Mutating a nanobody against a galectin

The target was a mammalian galectin, one of a family of sugar-binding proteins. The site lay across several β-strands and their neighbouring loops.

Target sequence: MASENLTVPHKATCPEGLRPGSVVRLRGVVPQEAARFHVNFLCGEEAGADTALHFNPRMDTGEVVFNSFEGGSWKKEERGRGLPFRRGEPFDLLLIAADDGYKVVIGDAEYHRFAHRVPPQRVRGLEVGGDVLLQAVRIF

Starting nanobody: QVQLVESGGGLVQAGGSLRLSCAASGFTFSFGVRAWYRQAPGKEREWVAAIFISIGIRKYADSVKGRFTISRDNAKNTVYLQMNSLKPEDTAVYYCYVDGYGEYWGQGTQVTVSA

A model of the two together, with the target as the first chain:
């Protein structure tokens, strides 16, 4: 039901940062006409704060883009193989802080690993934005 | 229709053990979260343990780490909570929780730990 969706953009705080073993779980639905959505792991609340992980599924171009924002600029883009999101369909997403990077699991399969560029302990919050119907967000 | 059948609660002395079970039916999927929550009288329901079905990662609240173990039997679509070294503070109604294509709660089972 529509009343079960969280407000997007969605923000949650992570005051002690992410540690090895931390799990960020999102459950939601990709809208029928979605262009793209994103999940950002933010190191502060100010404009221009570093982003440890920018996770950006793009239904409009058929790709998922990964990046970091450090010292006022975006860094080298990484792309996962294929697009494991479909317009009109639900998804279950895990973003897992492992020792060496973020492990991205969608449904029952690992999709991509994004090496740590910014220490995950610096993360202070997360933001979910763009074209997504967000049903659950939780940090474990 | 999704159904969760809980069992294993009861009265136990401090230092003892109990094993809770939550048998689920009415769905078959290989992802999502299975979890246990508990609620003590006059307190808000709190998370206790979780297992992520797709990858088998297990997470625990600080208050139960080292004492409780969450596990699963996929063939029976059942999740367990092994509770060792029980303390009076563990007294609560324990709820099975499933989240895959929606959220589902069990009816709860009482665990009472006497001094």
């Amino acid at each position: 039901m529509a009343s079960e969706n969280l407000t997007v953009p969605h923000k949650a705080t992570c005051p002690e940062g992410l540690r090895p073993g931390s799990v960020v779980r999102l459950r939601g639905v990709v809208p029928q006409e979605a262009a793209r959505f994103h999940v950002n792991f933010l190191c502060g609340e100010e404009a221009g704060a570093d982003t440890a992980l920018h996770f950006n599924p793009r239904m409009d171009t058929g790709e998922v883009v990964f990046n970091s924002f450090e010292g006022g600029s975006w860094k080298k883009e990484e792309r996962g193989r294929g697009l494991p999101f479909r317009r009109g369909e639900p998804f279950d997403l895990l973003l897992i802080a492992a020792d060496d990077g973020y492990k991205v699991v969608i449904g029952d399969a690992e999709y991509h690993r994004f090496a740590h560029r910014v220490p995950p302990q610096r993360v202070r919050g997360l933001e979910v934005g763009g074209d997504v119907l967000l049903q659950a967000v939780r940090i474990f | 229709q999704v159904q969760l059948v809980e069992s294993g609660g009861g009265l136990v002395q401090a230092g003892g053990s109990l094993r809770l079970s939550c048998a689920a039916s009415g769905f078959t999927f290989s992802f999502g979260v299975r979890a246990w929550y508990r609620q003590a009288p006059g307190k808000e329901r709190e998370w206790v343990a979780a297992i992520f079905i797709s990858i088998g990662i297990r997470k625990y609240a600080d208050s139960v780490k080292g004492r409780f173990t969450i596990s699963r039997d996929n063939a029976k679509n059942t999740v367990y909570l092994q509770m060792n070294s029980l303390k009076p503070e563990d007294t609560a109604v324990y709820y099975c929780y499933v989240d895959g294509y929606g959220e589902y709660w069990g009816q709860g089972t009482q665990v009472t730990v006497s001094a």

On the target, V23, L94, I96, V105 and F140 formed a hydrophobic surface, bordered by basic R19, R25, R27 and R138 and acidic D92 and D108. Numbering is sequential along each chain, not by an antibody scheme. All structures and changes in binding were predicted computationally, and none was confirmed by measurement. Each round mutated the best binder so far, the incumbent, which stayed in place unless beaten.

Round 1 changed E to D at position 103 in CDR3, where the glutamate only grazed target R27. Introduced into this binder, the mutation was a large predicted setback. No reliable pose emerged, and so faint a contact did not explain why.

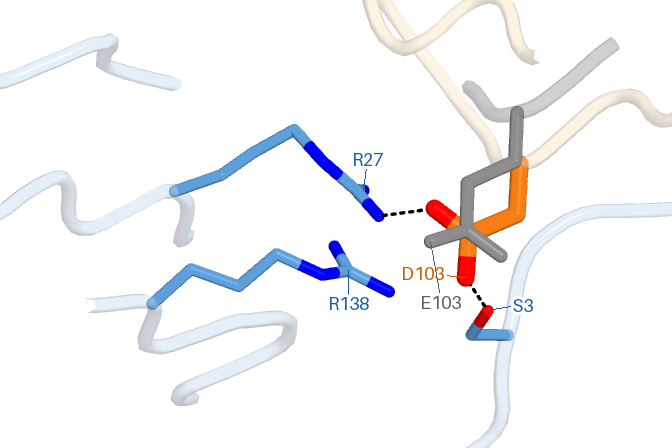
E to D at position 103 near target S3, R27 and R138, with the old side chain gray, the new one orange and target residues blue. Here and below, any dashes link polar atoms that lie close in one sampled model; a bond that most other predictions lack is treated as absent in the text.

Round 2 changed S to Q at position 54 in CDR2 and D to E at position 99 in CDR3. The serine hydrogen-bonded to the target's G107 backbone and touched D108; the aspartate formed salt bridges with target R25 and R27. The variant was predicted to bind far less tightly than the incumbent and had no dependable pose. A longer acid may have misplaced the charge, though either mutation could have been responsible.

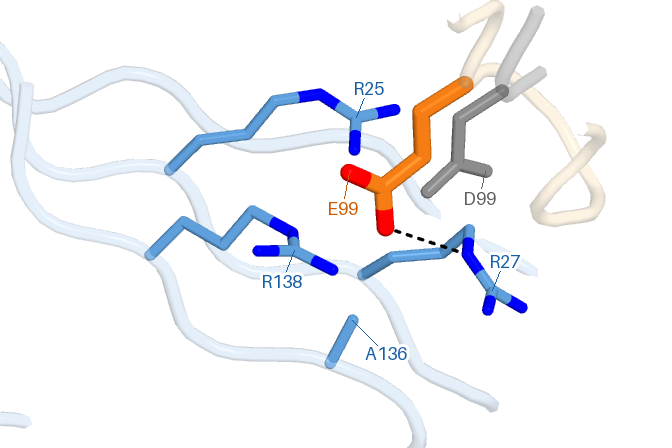
D to E at position 99, with target R25, R27 and R138.

Round 3 changed I to W at position 55 in CDR2, which lay against target L94, I96 and V105. The mutation left predicted binding about unchanged. Tryptophan kept L94 and V105, but the binder shifted, losing its Y37 hydrogen bond to target R138 and pairing its D62 with target R19. Gains and losses may have cancelled.

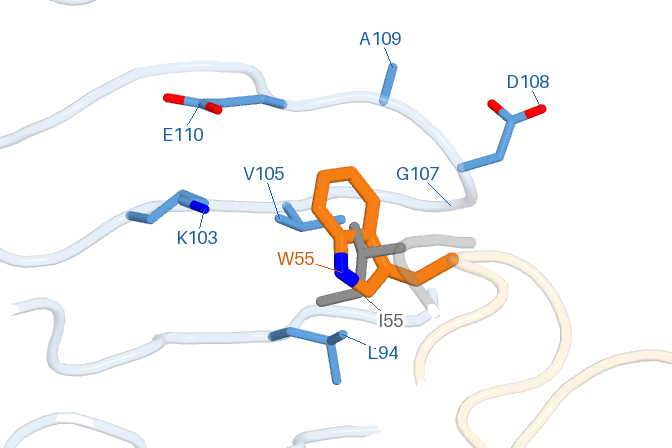
I to W at position 55, with target L94, V105 and D108.

Round 4 changed G to S at position 100 in CDR3, which only brushed target R25, R27 and D92. This was a predicted improvement, and the variant became the incumbent. Serine made the same faint contacts, while binder E103 gained a hydrogen bond to target S3. Being less flexible than glycine, serine may have steadied the loop.

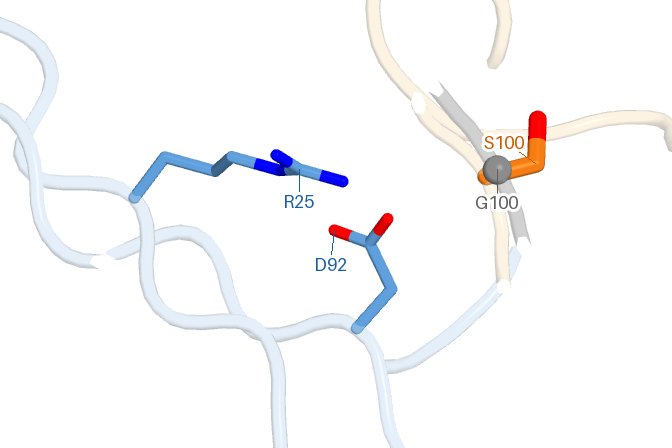
G to S at position 100, with target R25 and D92.

Round 5 changed F to L at position 52 in CDR2 and S to L at position 100. The phenylalanine rested on target V23, R25, L94 and F140; the serine hardly reached R25, R27 and D92. The modelled complex was far weaker than the incumbent's. Binder L52 lost R25 and L94, and L100 only skimmed R27. Leucine perhaps covered less surface than the ring, but the mutations were not tested separately.

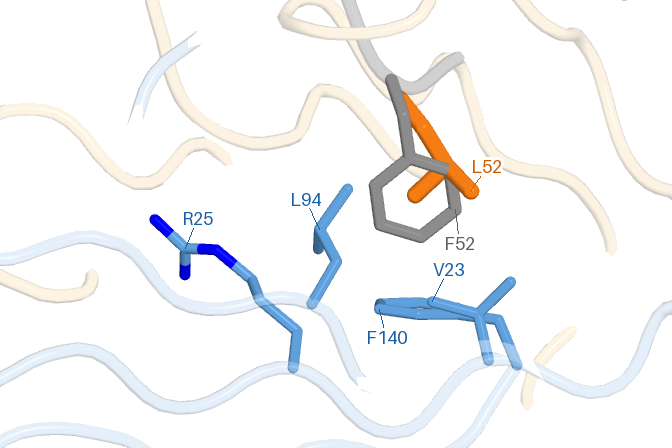
F to L at position 52, with target V23, R25, L94 and F140.

Round 6 changed V to A at position 33 in CDR1, which sat against target R25. The mutation greatly weakened predicted binding. Alanine still touched R25, but binder W47 lost target R138 and binder E103 lost target S3. The cost may have been indirect, reflecting how this particular incumbent was seated.

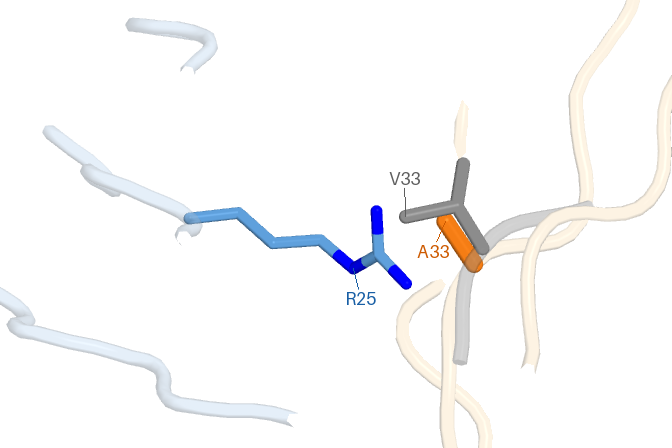
V to A at position 33, with target R25.

Round 7 changed E to Y at position 103, where the glutamate hydrogen-bonded to target S3. Introduced into this binder, it was predicted to be roughly neutral. The new residue lay against target A2 and made a backbone hydrogen bond with it, apparently an even trade. Negative charge thus seemed dispensable here.

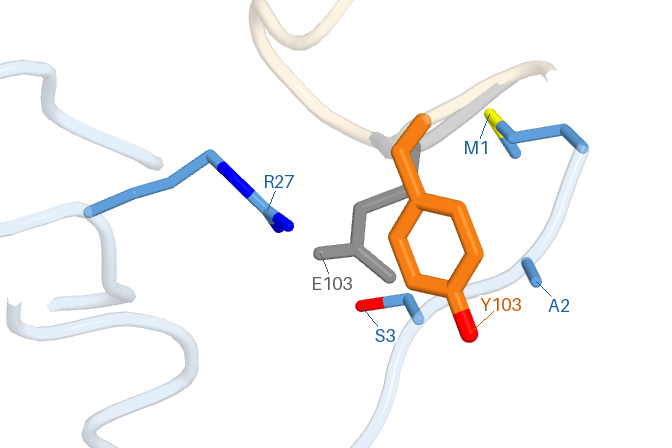
E to Y at position 103, with target A2, S3 and R27.

Round 8 changed G to Y at position 32 in CDR1 and F to L at position 52. The glycine lay at the fringe of target R25 and D92, and the phenylalanine covered V23, R25, L94 and F140. The variant was expected to bind far less tightly, and no trustworthy pose was found. Leucine at 52 was shared with round 5, although tyrosine might also have crowded the interface.

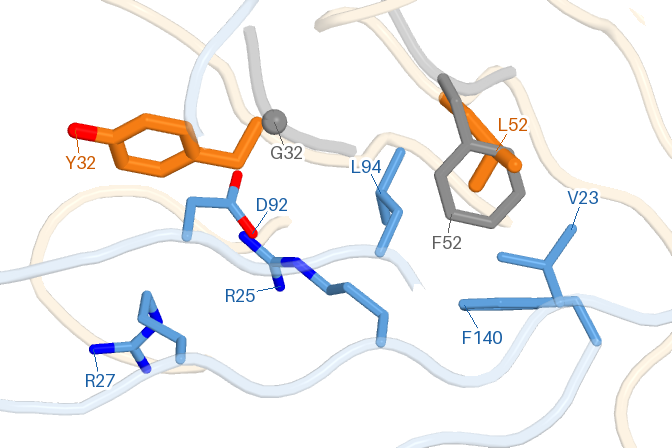
G to Y at position 32 and F to L at position 52, with target V23, R25, D92, L94 and F140.

Round 9 changed S to R at position 54, which touched target D108. The mutation left computed binding essentially unchanged. Arginine touched D108 without forming a salt bridge, so the opposite charges apparently brought little benefit.

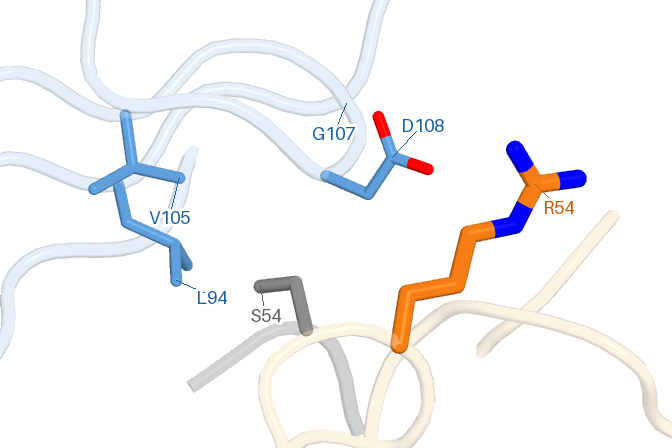
S to R at position 54, with target G107 and D108.

Round 10 changed I to T at position 55, which contacted target L94, I96 and V105. The prediction was a roughly neutral change. Threonine kept only V105. Together with round 3, this suggested that the position tolerated very different sizes.

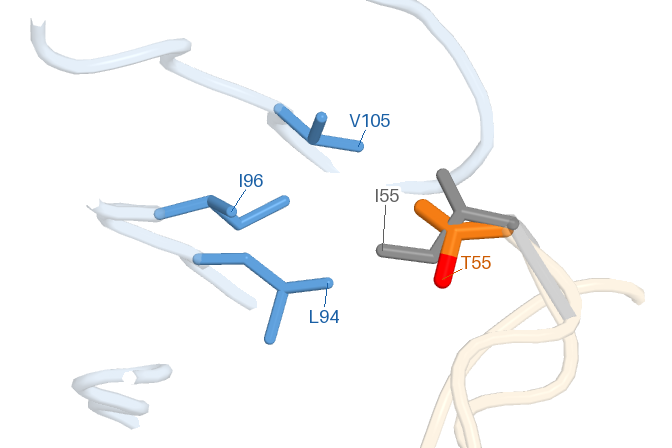
I to T at position 55, with target L94, I96 and V105.

Round 11 changed S to P at position 54, beside target D108, and G to A at position 102 in CDR3, which grazed target R27. The variant was predicted to bind more tightly and became the incumbent. Proline touched G107 and D108, while alanine remained marginal. Binder G32 and Y97 gained hydrogen bonds to target D92 and R138, respectively. Both mutations restrict backbone motion, so either might have steadied its loop.

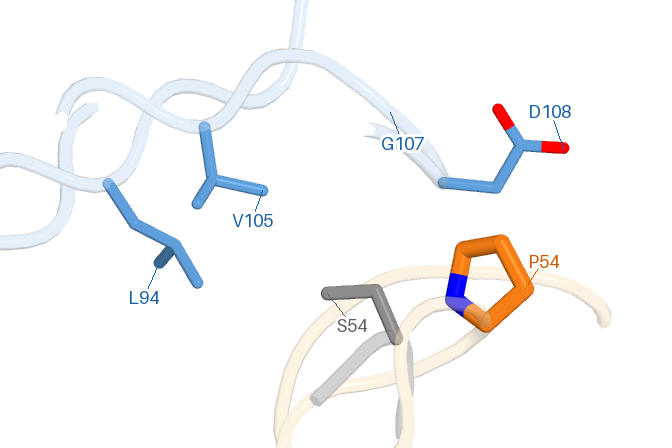
S to P at position 54, with target G107 and D108.

Round 12 changed K to T at position 59 in CDR2. The lysine lay along target G21, S22 and F140 and hydrogen-bonded to the F140 backbone. The mutation strengthened predicted binding and was carried forward. Threonine hydrogen-bonded to the G21 backbone and nestled against V23 and F140. Its hydroxyl and methyl groups plausibly suited this boundary between polar backbone and hydrophobic side chains.

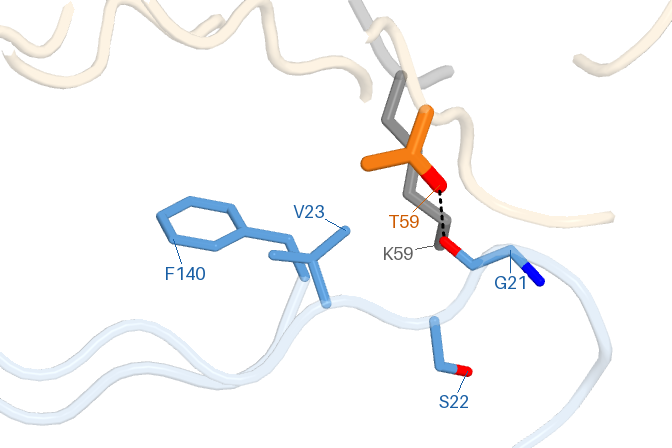
K to T at position 59, with target G21, S22, V23 and F140.

Round 13 changed V to I at position 33 and D to W at position 99. The valine touched target R25 and F140, and the aspartate paired with R25 and R27. Together the mutations were a large predicted setback, leaving no reliable pose. Losing the short acid was a likely cause, as in round 2, though added bulk at 33 could have contributed.

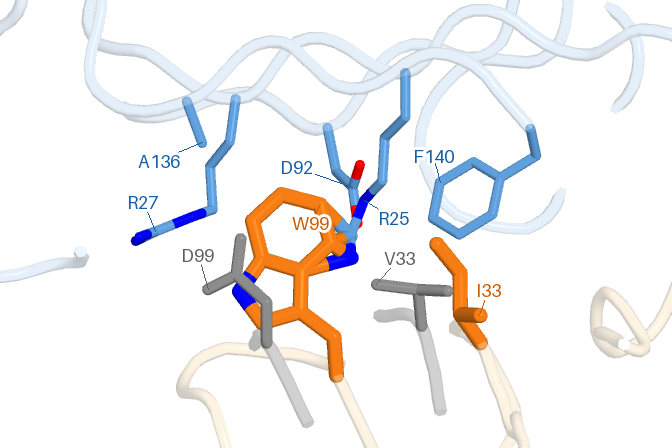
V to I at position 33 and D to W at position 99, with target R25, R27 and F140.

Round 14 changed P back to S at position 54, next to target D108. The variant was predicted to bind about as tightly as the incumbent, which kept its proline. Serine hydrogen-bonded to the target's G107 backbone. Proline was therefore dispensable in this background, hinting that A102 had mattered more in round 11.

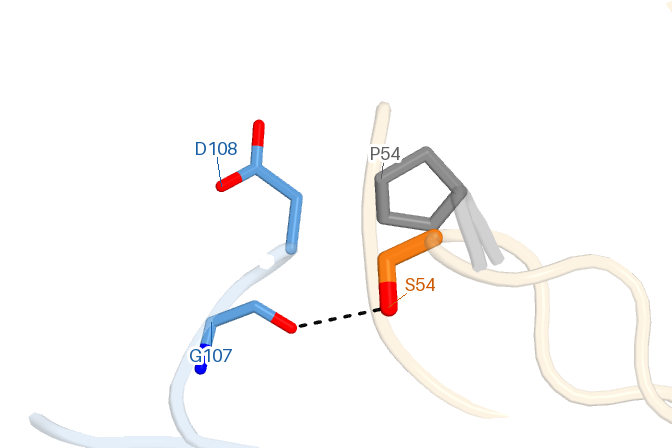
P to S at position 54, with target G107 and D108.

Round 15 changed F to W at position 52 and T to P at position 59. The phenylalanine contacted target V23, R25, L94 and F140; the threonine bonded to G21 and touched V23 and F140. The pair greatly weakened predicted binding. Tryptophan kept the ring's partners, but proline retained only F140, and binder D62 approached the like-charged target E16. Proline cannot donate a hydrogen bond, which may explain the result, although the larger ring could share the blame.

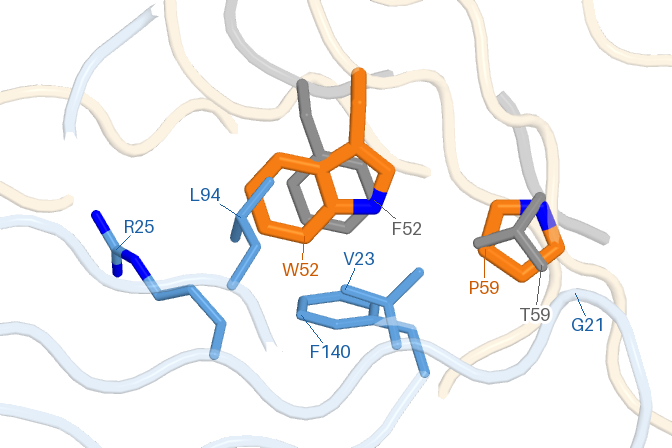
F to W at position 52 and T to P at position 59, with target G21, V23, R25, L94 and F140.

Round 16 changed V to A at position 33, against target R25 and F140, and A to D at position 102, at the edge of R27. The combination was predicted to be about neutral. Alanine kept both contacts, and aspartate only brushed target S3 and R27. Given round 6, either the newer background tolerated A33 or D102 compensated for it.

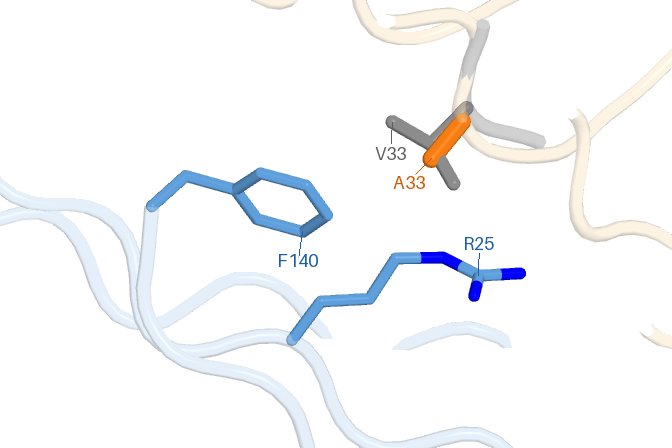
V to A at position 33, with target R25 and F140.

Round 17 changed Y to K at position 97 in CDR3, where the tyrosine lay against target R138 and hydrogen-bonded to it. The variant was predicted to bind far less tightly. Lysine found no stable partner, the pose shifted, and binder Y37 and T59 lost their hydrogen bonds. Removing the ring and placing a positive charge near arginine probably both hurt.

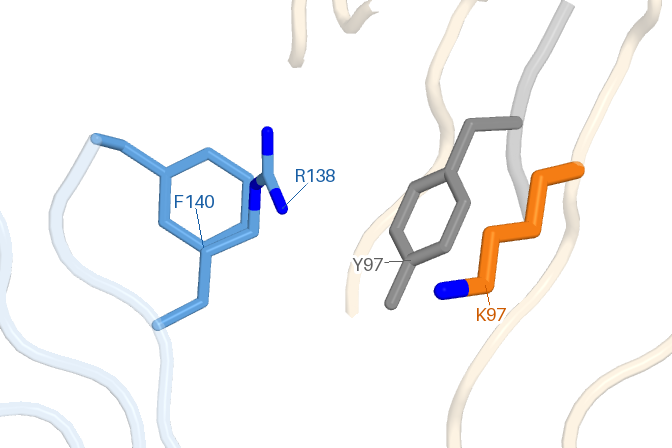
Y to K at position 97, with target R138 and F140.

The best design came from round 12 and carried S to P at position 54, K to T at position 59, G to S at position 100 and G to A at position 102. It was predicted to bind far better than the starting nanobody, with a confidently modelled interface.

Final nanobody: QVQLVESGGGLVQAGGSLRLSCAASGFTFSFGVRAWYRQAPGKEREWVAAIFIPIGIRTYADSVKGRFTISRDNAKNTVYLQMNSLKPEDTAVYYCYVDSYAEYWGQGTQVTVSA

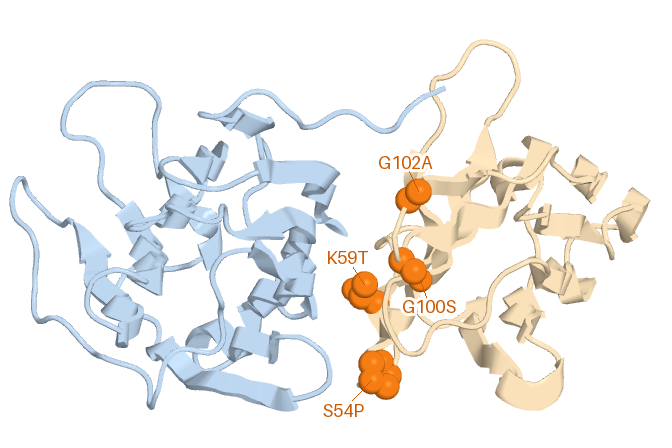
The final complex, with the target pale blue, the binder pale orange and the side chains that differ from the start as orange spheres.

The predictions favored a binder that covered the target's hydrophobic surface and complemented the surrounding arginines. Binder F52 lay over target V23, R25, L94 and F140, and D99 paired with target R25 and R27. Every variant replacing either fared much worse, though each carried a second mutation. Binder Y37 and Y97 offered hydrogen bonds to target R138, and small, polar T59 reached the target's G21 backbone. Serine at 100 was preferred to glycine, as was, less certainly, alanine at 102.

Positions 54 and 55 accepted varied side chains, while valine was the safer choice at 33. The predictions argued against lysine at 97, aspartate at 103 and, more tentatively, proline at 59 or bulky residues at 32 and 100.